Side-chain replacements in a minibinder against a GntR-type helix-turn-helix protein

The surface covered by the binder was rich in basic residues and histidines, and ran from a loop near the target's N terminus across neighboring helices. It belonged to an HTH gntR-type domain-containing protein from Bacillaceae, which a 78-residue minibinder engaged through two helices. All structures and binding effects described here were predicted computationally and should not be taken as experimental observations.

Target sequence: MNVKVNRKSKIPYYQQLTQQLLLSITTGNLKKGDHLPSIRQLAAQTNLNLHTVHKSYKELQKKGIITIKPHSRAVVSVDSSKAKTISLQQLSMSVEQILIEAYLLGIKEGQLEEMFQESLRKYYTES

Starting binder sequence: DEELKREILESARQFLISSLKKLRSFVRKIRKKGGKMSEDDEVEFHQIMNKLNETRDTFAEFGLDKVYISIVEDFLNQ

In silico complex, binder last:
Amino acid sequence: MNVKVNRKSKIPYYQQLTQQLLLSITTGNLKKGDHLPSIRQLAAQTNLNLHTVHKSYKELQKKGIITIKPHSRAVVSVDSSKAKTISLQQLSMSVEQILIEAYLLGIKEGQLEEMFQESLRKYYTES
Amino acid sequence: DEELKREILESARQFLISSLKKLRSFVRKIRKKGGKMSEDDEVEFHQIMNKLNETRDTFAEFGLDKVYISIVEDFLNQ
């Protein structure tokens, strides 16, 4: 498992870890029924604080992606197809939050479309 | 397990103290700049606040909100 956090990002480290673990399940690098590394092991592998890894595992548990039982290592509870569905649902909720904020700020639909088109060019243009 | 819980809380406590020190240094830096914050300063501020919120949430998870507050108050009284 090769996790890298962007320490210059405004996104909290535990959220970055959560997203990358979910991606590992979506791509099949972690499969349903697989044990995640212990919190100690993952903290060492990622050079993250123990409580940060713990918070990420709790987030995955809350989303139903992993199961944490007493005296057991966390287990992946979803397959790659379900993981992708969960990821898209999370993305959809984020888009809704953006749209609500835009509406409250009085941003017009055309202006919002321009903002999205510019952002899309950054990520969907081949280098 | 109880030893893992203790380790998680100690990790959060050390991180909280480190982040409070960074906040103190950050405030001094911004005061020297007349209160003006660059884009890099805004990122740094959000990162400090994210760290503080993360540790607060960790203590709250274990019902130790008052311990968190005590640590912050002890630090501020220095």

Binder helix 1 lay against target R40, N49, L50, H51 and H54. Helix 2 reached from the target loop at R7 to P12, past H51 and T52, to K55 and K58. Each mutant was made from, and compared with, the working design, meaning the best design so far.

(1) A12S added a hydroxyl to a helix 1 alanine whose methyl group rested against target H51. Predicted affinity fell, and the replacement was dropped. The mutant could not be placed reliably on the target, but a polar group may have been a poor substitute for a small nonpolar contact.

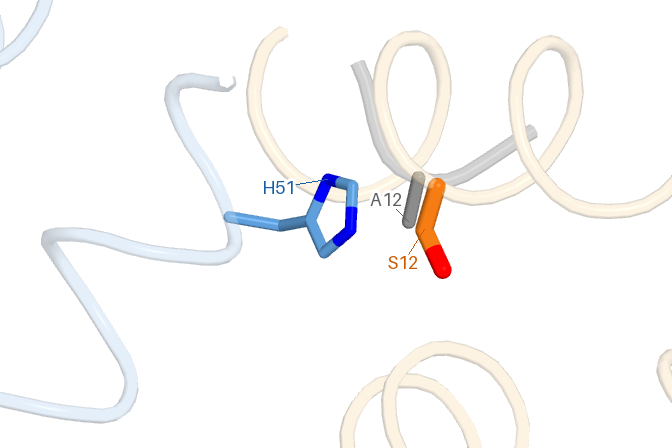
Close-up of A12S beside target H51, with the old side chain in gray, the new one in orange and the target residue in blue. Only one of the repeated predictions is pictured each time, with dashes for its possible hydrogen bonds; the text counts only contacts that most of the models share.

(2) V43I enlarged a helix 2 valine that lay against K10 in the target loop. The mutant ranked about the same, so valine was retained. Isoleucine touched the same lysine, suggesting that either branched side chain could meet its aliphatic stem and that the extra carbon added little.

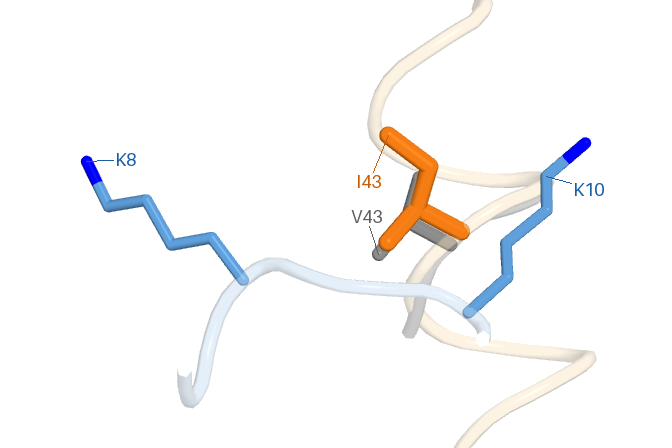
Binder replacement V43I with target K8 and K10.

(3) L20F put an aromatic ring in place of a helix 1 leucine that had no consistent contact with the target. The replacement was computed to be unfavorable and was discarded. No dependable binding geometry emerged, and interface contacts did not explain the result; the ring may have disturbed the binder's own packing.

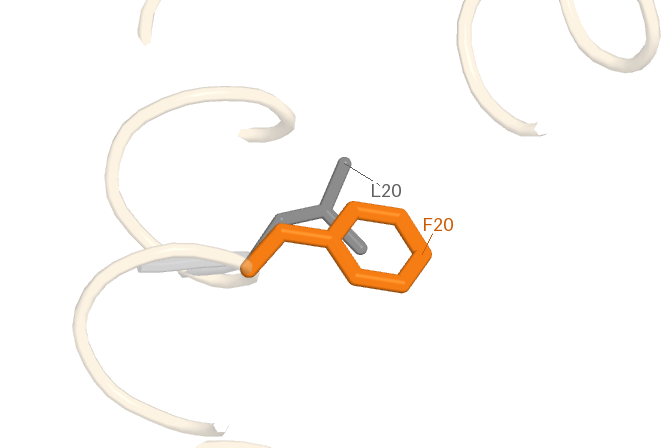
Binder replacement L20F, with no target residue near enough to draw.

(4) A12R exchanged the methyl group beside target H51 for a long, positively charged side chain. It was predicted to impair binding, and alanine stayed. The arrangement of the complex was uncertain, although arginine plausibly needed more room than this site offered.

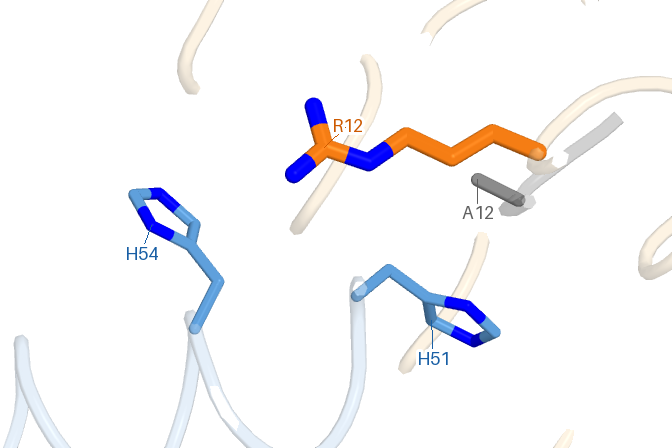
A12R laid onto the earlier design's pose, with target H51 and H54.

(5) N50V replaced a helix 2 asparagine that hydrogen-bonded to the backbone of target K10 and leaned against P12. This mutant ranked lower and was set aside. Its contacts could not be assigned with confidence, but a valine side chain cannot form hydrogen bonds, so an anchor to the target loop was probably lost.

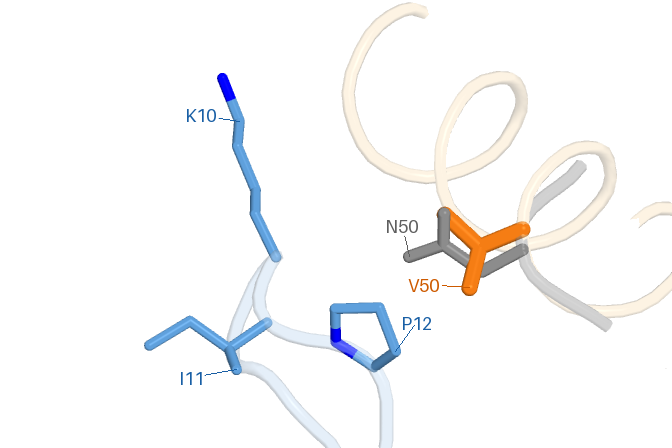
Binder replacement N50V with target K10, I11 and P12.

(6) In E7V, valine took the place of the helix 1 glutamate that formed a salt bridge with target R40. The change was expected to reduce affinity and was not kept. No well-defined complex was obtained, consistent with a need for a charge pair that a short hydrocarbon side chain could not supply.

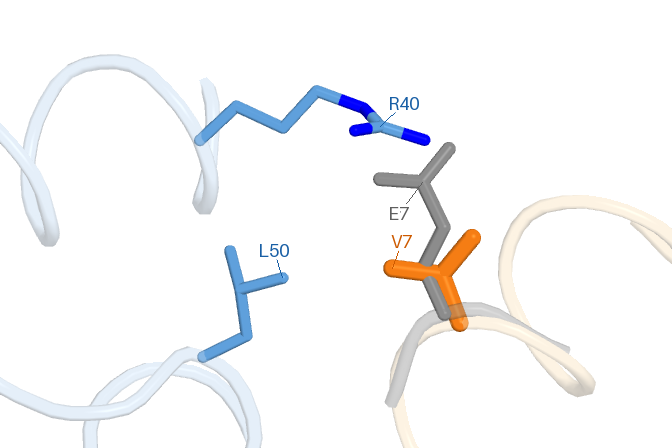
Binder replacement E7V with target R40 and L50.

(7) E61Q converted a helix 2 glutamate to its amide. The glutamate had lain against target H54 and K58, hydrogen-bonding to the former and forming a salt bridge with the latter. Predicted affinity fell, leaving the working design unchanged. Placement of the mutant was unreliable; because glutamine preserves size and can still hydrogen-bond, the missing negative charge was the likeliest cause.

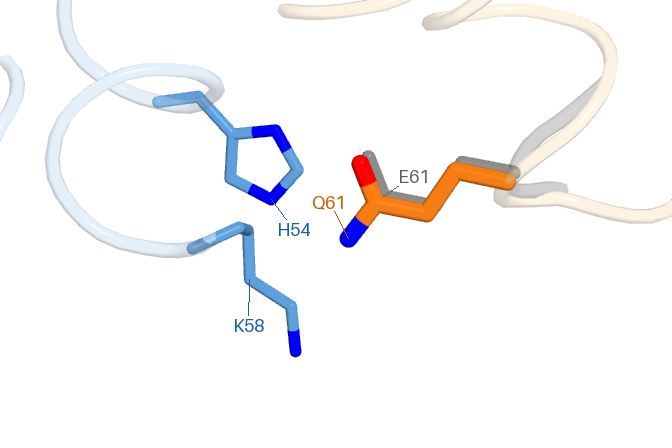
Binder replacement E61Q with target H54 and K58.

(8) N50Q+F62M lengthened the binder amide that met the target K10 backbone and P12, and replaced a phenylalanine that only grazed target H54. The pair was computed to be unfavorable, and neither replacement was retained. The binding mode was unresolved. Glutamine may have been too long for the backbone hydrogen bond, although an effect of methionine could not be excluded.

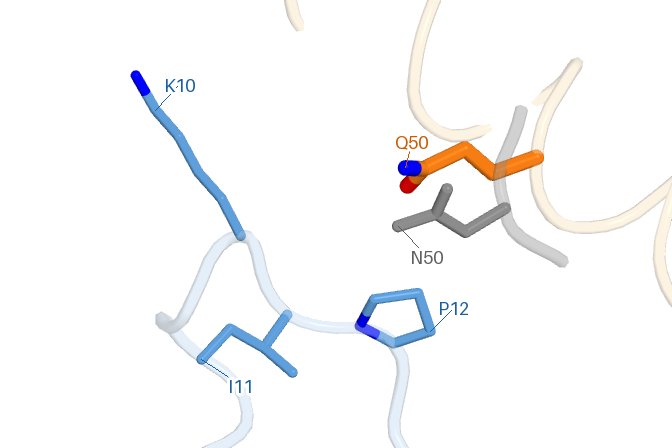
Binder replacement N50Q with target K10, I11 and P12.

(9) Q47L+E54Y altered two polar residues of helix 2. Q47 had hydrogen-bonded to the backbone of target R7 and S9, while E54 had nestled against target H51 and T52 and hydrogen-bonded to both. The mutant ranked lower and was dropped. It gave no trustworthy interface; leucine's inability to hydrogen-bond, tyrosine's bulk or the lost charge could each have contributed.

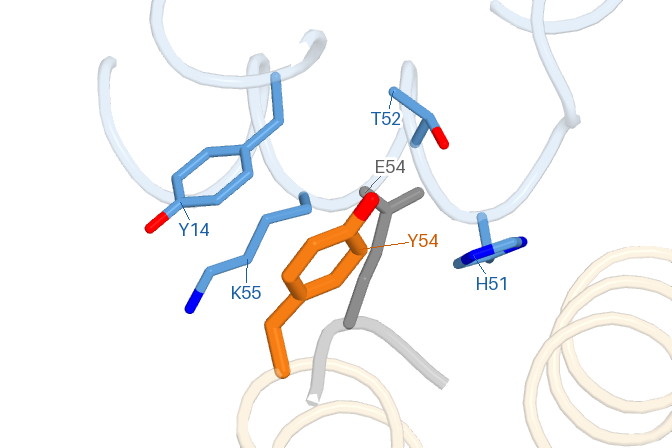
Binder replacement E54Y with target Y14, H51, T52 and K55.

(10) A12E+F62Y placed an acid at the binder alanine touching target H51 and added a hydroxyl to the ring that brushed target H54. Together they were predicted to impair binding, so the starting sequence remained the working design. New contacts were uncertain. Poor accommodation of glutamate would agree with the serine and arginine results at position 12, but its effect was not separated from that of tyrosine.

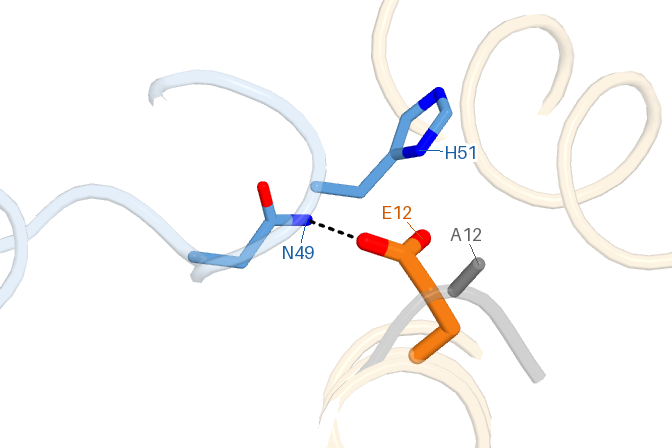
Binder replacement A12E with target N49 and H51.

(11) K51A+N53K removed one lysine from binder helix 2 and introduced another two positions along. Neither original residue had a persistent contact with the target. Predicted affinity rose sharply, and this mutant became the working design. The new residues also lacked persistent target contacts, so direct interactions did not explain the gain. Alanine may have stabilized the helix, or the relocated charge may have better suited the basic target surface, but neither replacement could be credited individually.

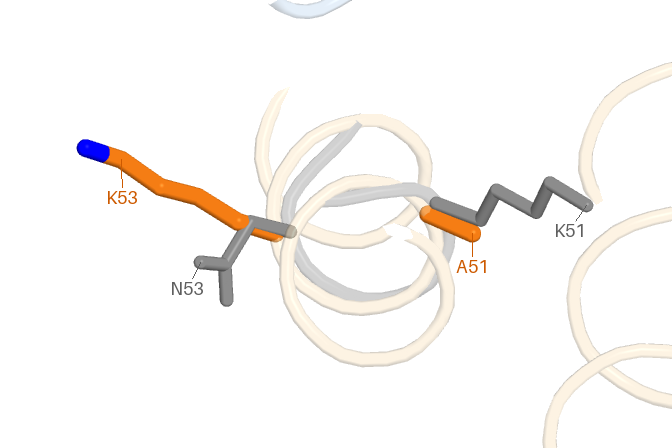
Binder replacements K51A+N53K, with no target residue near enough to draw.

(12) E54N shortened and neutralized the binder glutamate that touched and hydrogen-bonded to target H51 and T52. The mutant ranked far lower than the new working design and was rejected. It could not be positioned with confidence. Asparagine probably lacked the reach or charge suited to this site, a reading compatible with the earlier mutant containing E54Y.

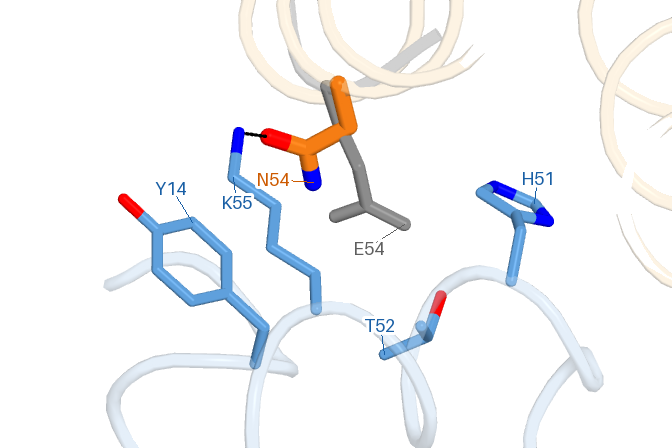
Binder replacement E54N with target Y14, H51, T52 and K55.

(13) T55H introduced an imidazole ring at a helix 2 threonine that made only glancing contact with target H51. It was expected to reduce affinity greatly, and threonine was kept. No reliable complex was available to interpret, but the larger ring may have crowded the target histidine or nearby binder residues.

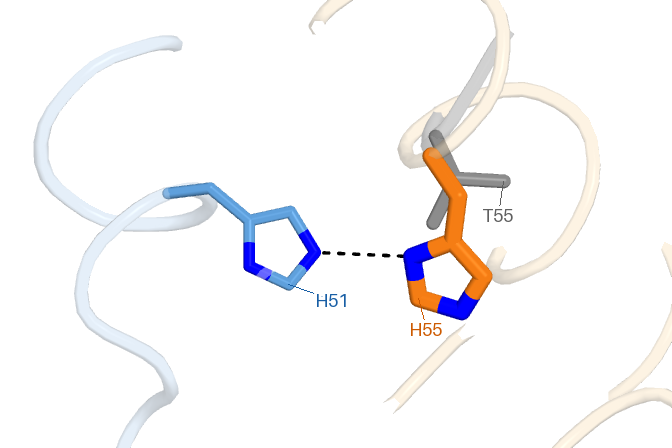
Binder replacement T55H with target H51.

(14) L4S+E7F changed the start of helix 1, where L4 of the working design sat against target I39 and E7 paired with target R40. The combination was computed to be strongly unfavorable and was not carried forward. Its orientation on the target was uncertain. A hydrophobic contact and a salt bridge were presumably both forfeited, the latter as in E7V, though their shares of the loss were unknown.

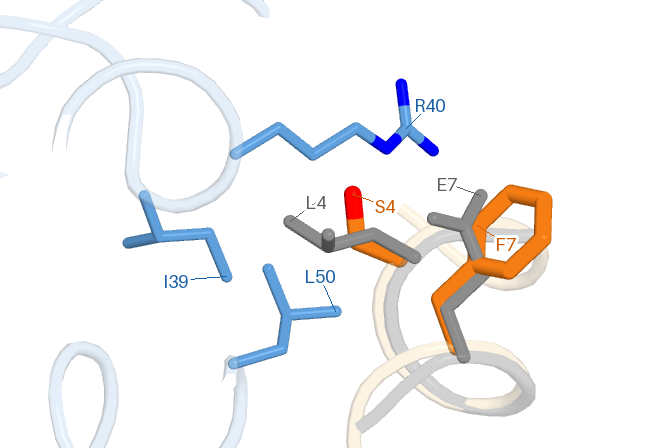
Binder replacements L4S+E7F with target I39, R40 and L50.

(15) I8T substituted a smaller, polar residue for the helix 1 isoleucine lodged among target I39, L50, H51 and H54. Predicted affinity fell steeply, so isoleucine stayed. Threonine still met the histidines but no longer reached I39 or L50. Elsewhere, binder E61 gave up its hydrogen bond and close contact with target H54 and regained a salt bridge to K58 that the working design lacked, while binder F62 settled against H54. These shifts apparently did not compensate for the lost hydrophobic contacts.

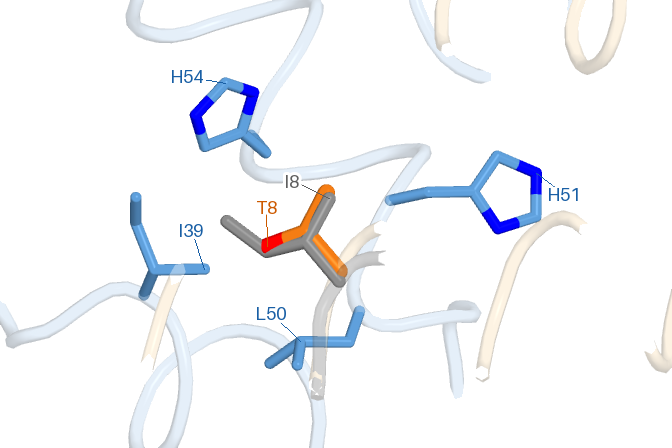
Binder replacement I8T with target I39, L50, H51 and H54.

(16) A12G removed the binder methyl group that rested against target H51. The mutant ranked lower and was discarded. Glycine scarcely reached the histidine, and binder S11 lost its close packing with that residue, although binder T55 moved into contact with it. Taken with the other replacements at position 12, this suggested that alanine filled a small space without adding polarity or bulk. Glycine may also have loosened the helix.

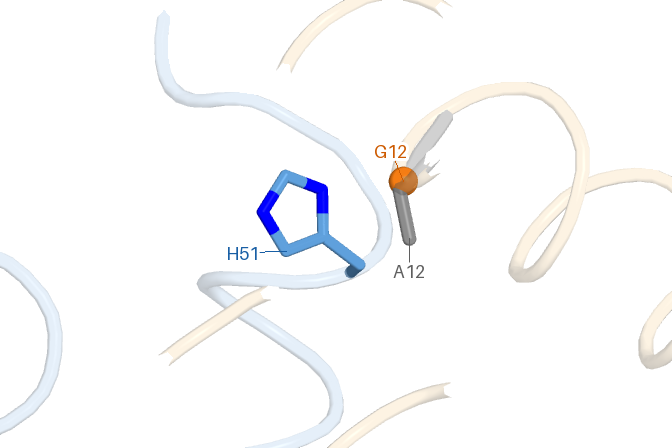
Binder replacement A12G with target H51.

(17) F15D exchanged a helix 1 phenylalanine, which lay against target H51, for a short acidic residue. It was predicted to improve binding and was adopted into the working design. Aspartate touched target N49 and H51 and hydrogen-bonded to both. Binder E54 gained contact with target K55, whereas binder S11 lost a hydrogen bond to H51 but kept its bonds to the target backbone. A carboxylate probably complemented this polar part of a basic surface better than an aromatic ring did.

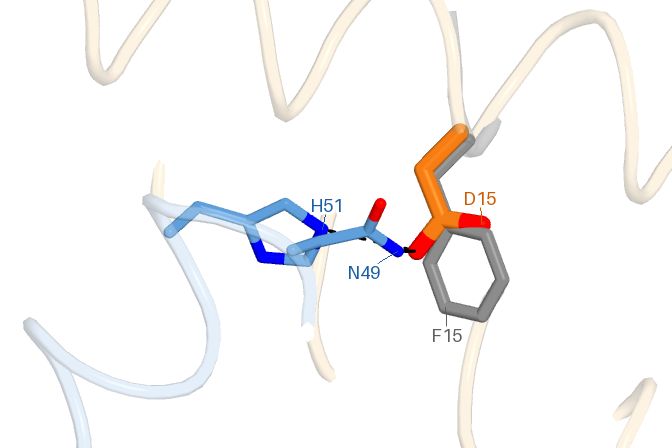
Binder replacement F15D with target N49 and H51.

The best design overall carried F15D+K51A+N53K. It ranked far higher than the starting design, and its interface was predicted with confidence.

Final binder sequence: DEELKREILESARQDLISSLKKLRSFVRKIRKKGGKMSEDDEVEFHQIMNALKETRDTFAEFGLDKVYISIVEDFLNQ

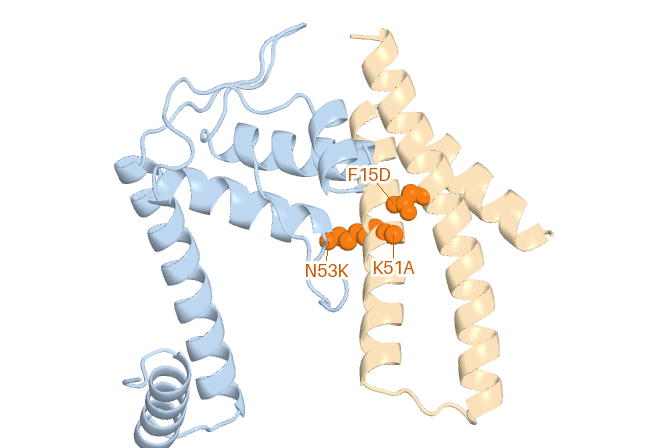
The whole final complex, with the target in pale blue, the binder in pale orange and the side chains that differ from the start as orange spheres.

The predictions favored a binder that surrounded target H51 with closely fitted nonpolar groups and hydrogen-bonding partners. On helix 1, this meant a hydrophobic I8 large enough to reach target I39 and L50, alanine at position 12, and aspartate at position 15 facing target N49 and H51. Binder L4 and S11 added a nonpolar contact and backbone hydrogen bonds, respectively, although neither was varied alone. Glutamate was preferred at binder position 7 opposite target R40, at 54 opposite H51 and T52, and at 61 beside H54, while the untested binder D57 paired with target K55. Along the target loop, the amides of binder Q47 and N50 held the backbone, and position 43 accepted valine or isoleucine. Outside the direct contacts, binder A51 and K53 were strongly favored as a pair. The predictions argued against neutralizing the interface glutamates, making position 8 smaller and polar, replacing A12 or N50, or introducing rings at binder positions 20 and 55, even though the original residues there made little or no contact with the target.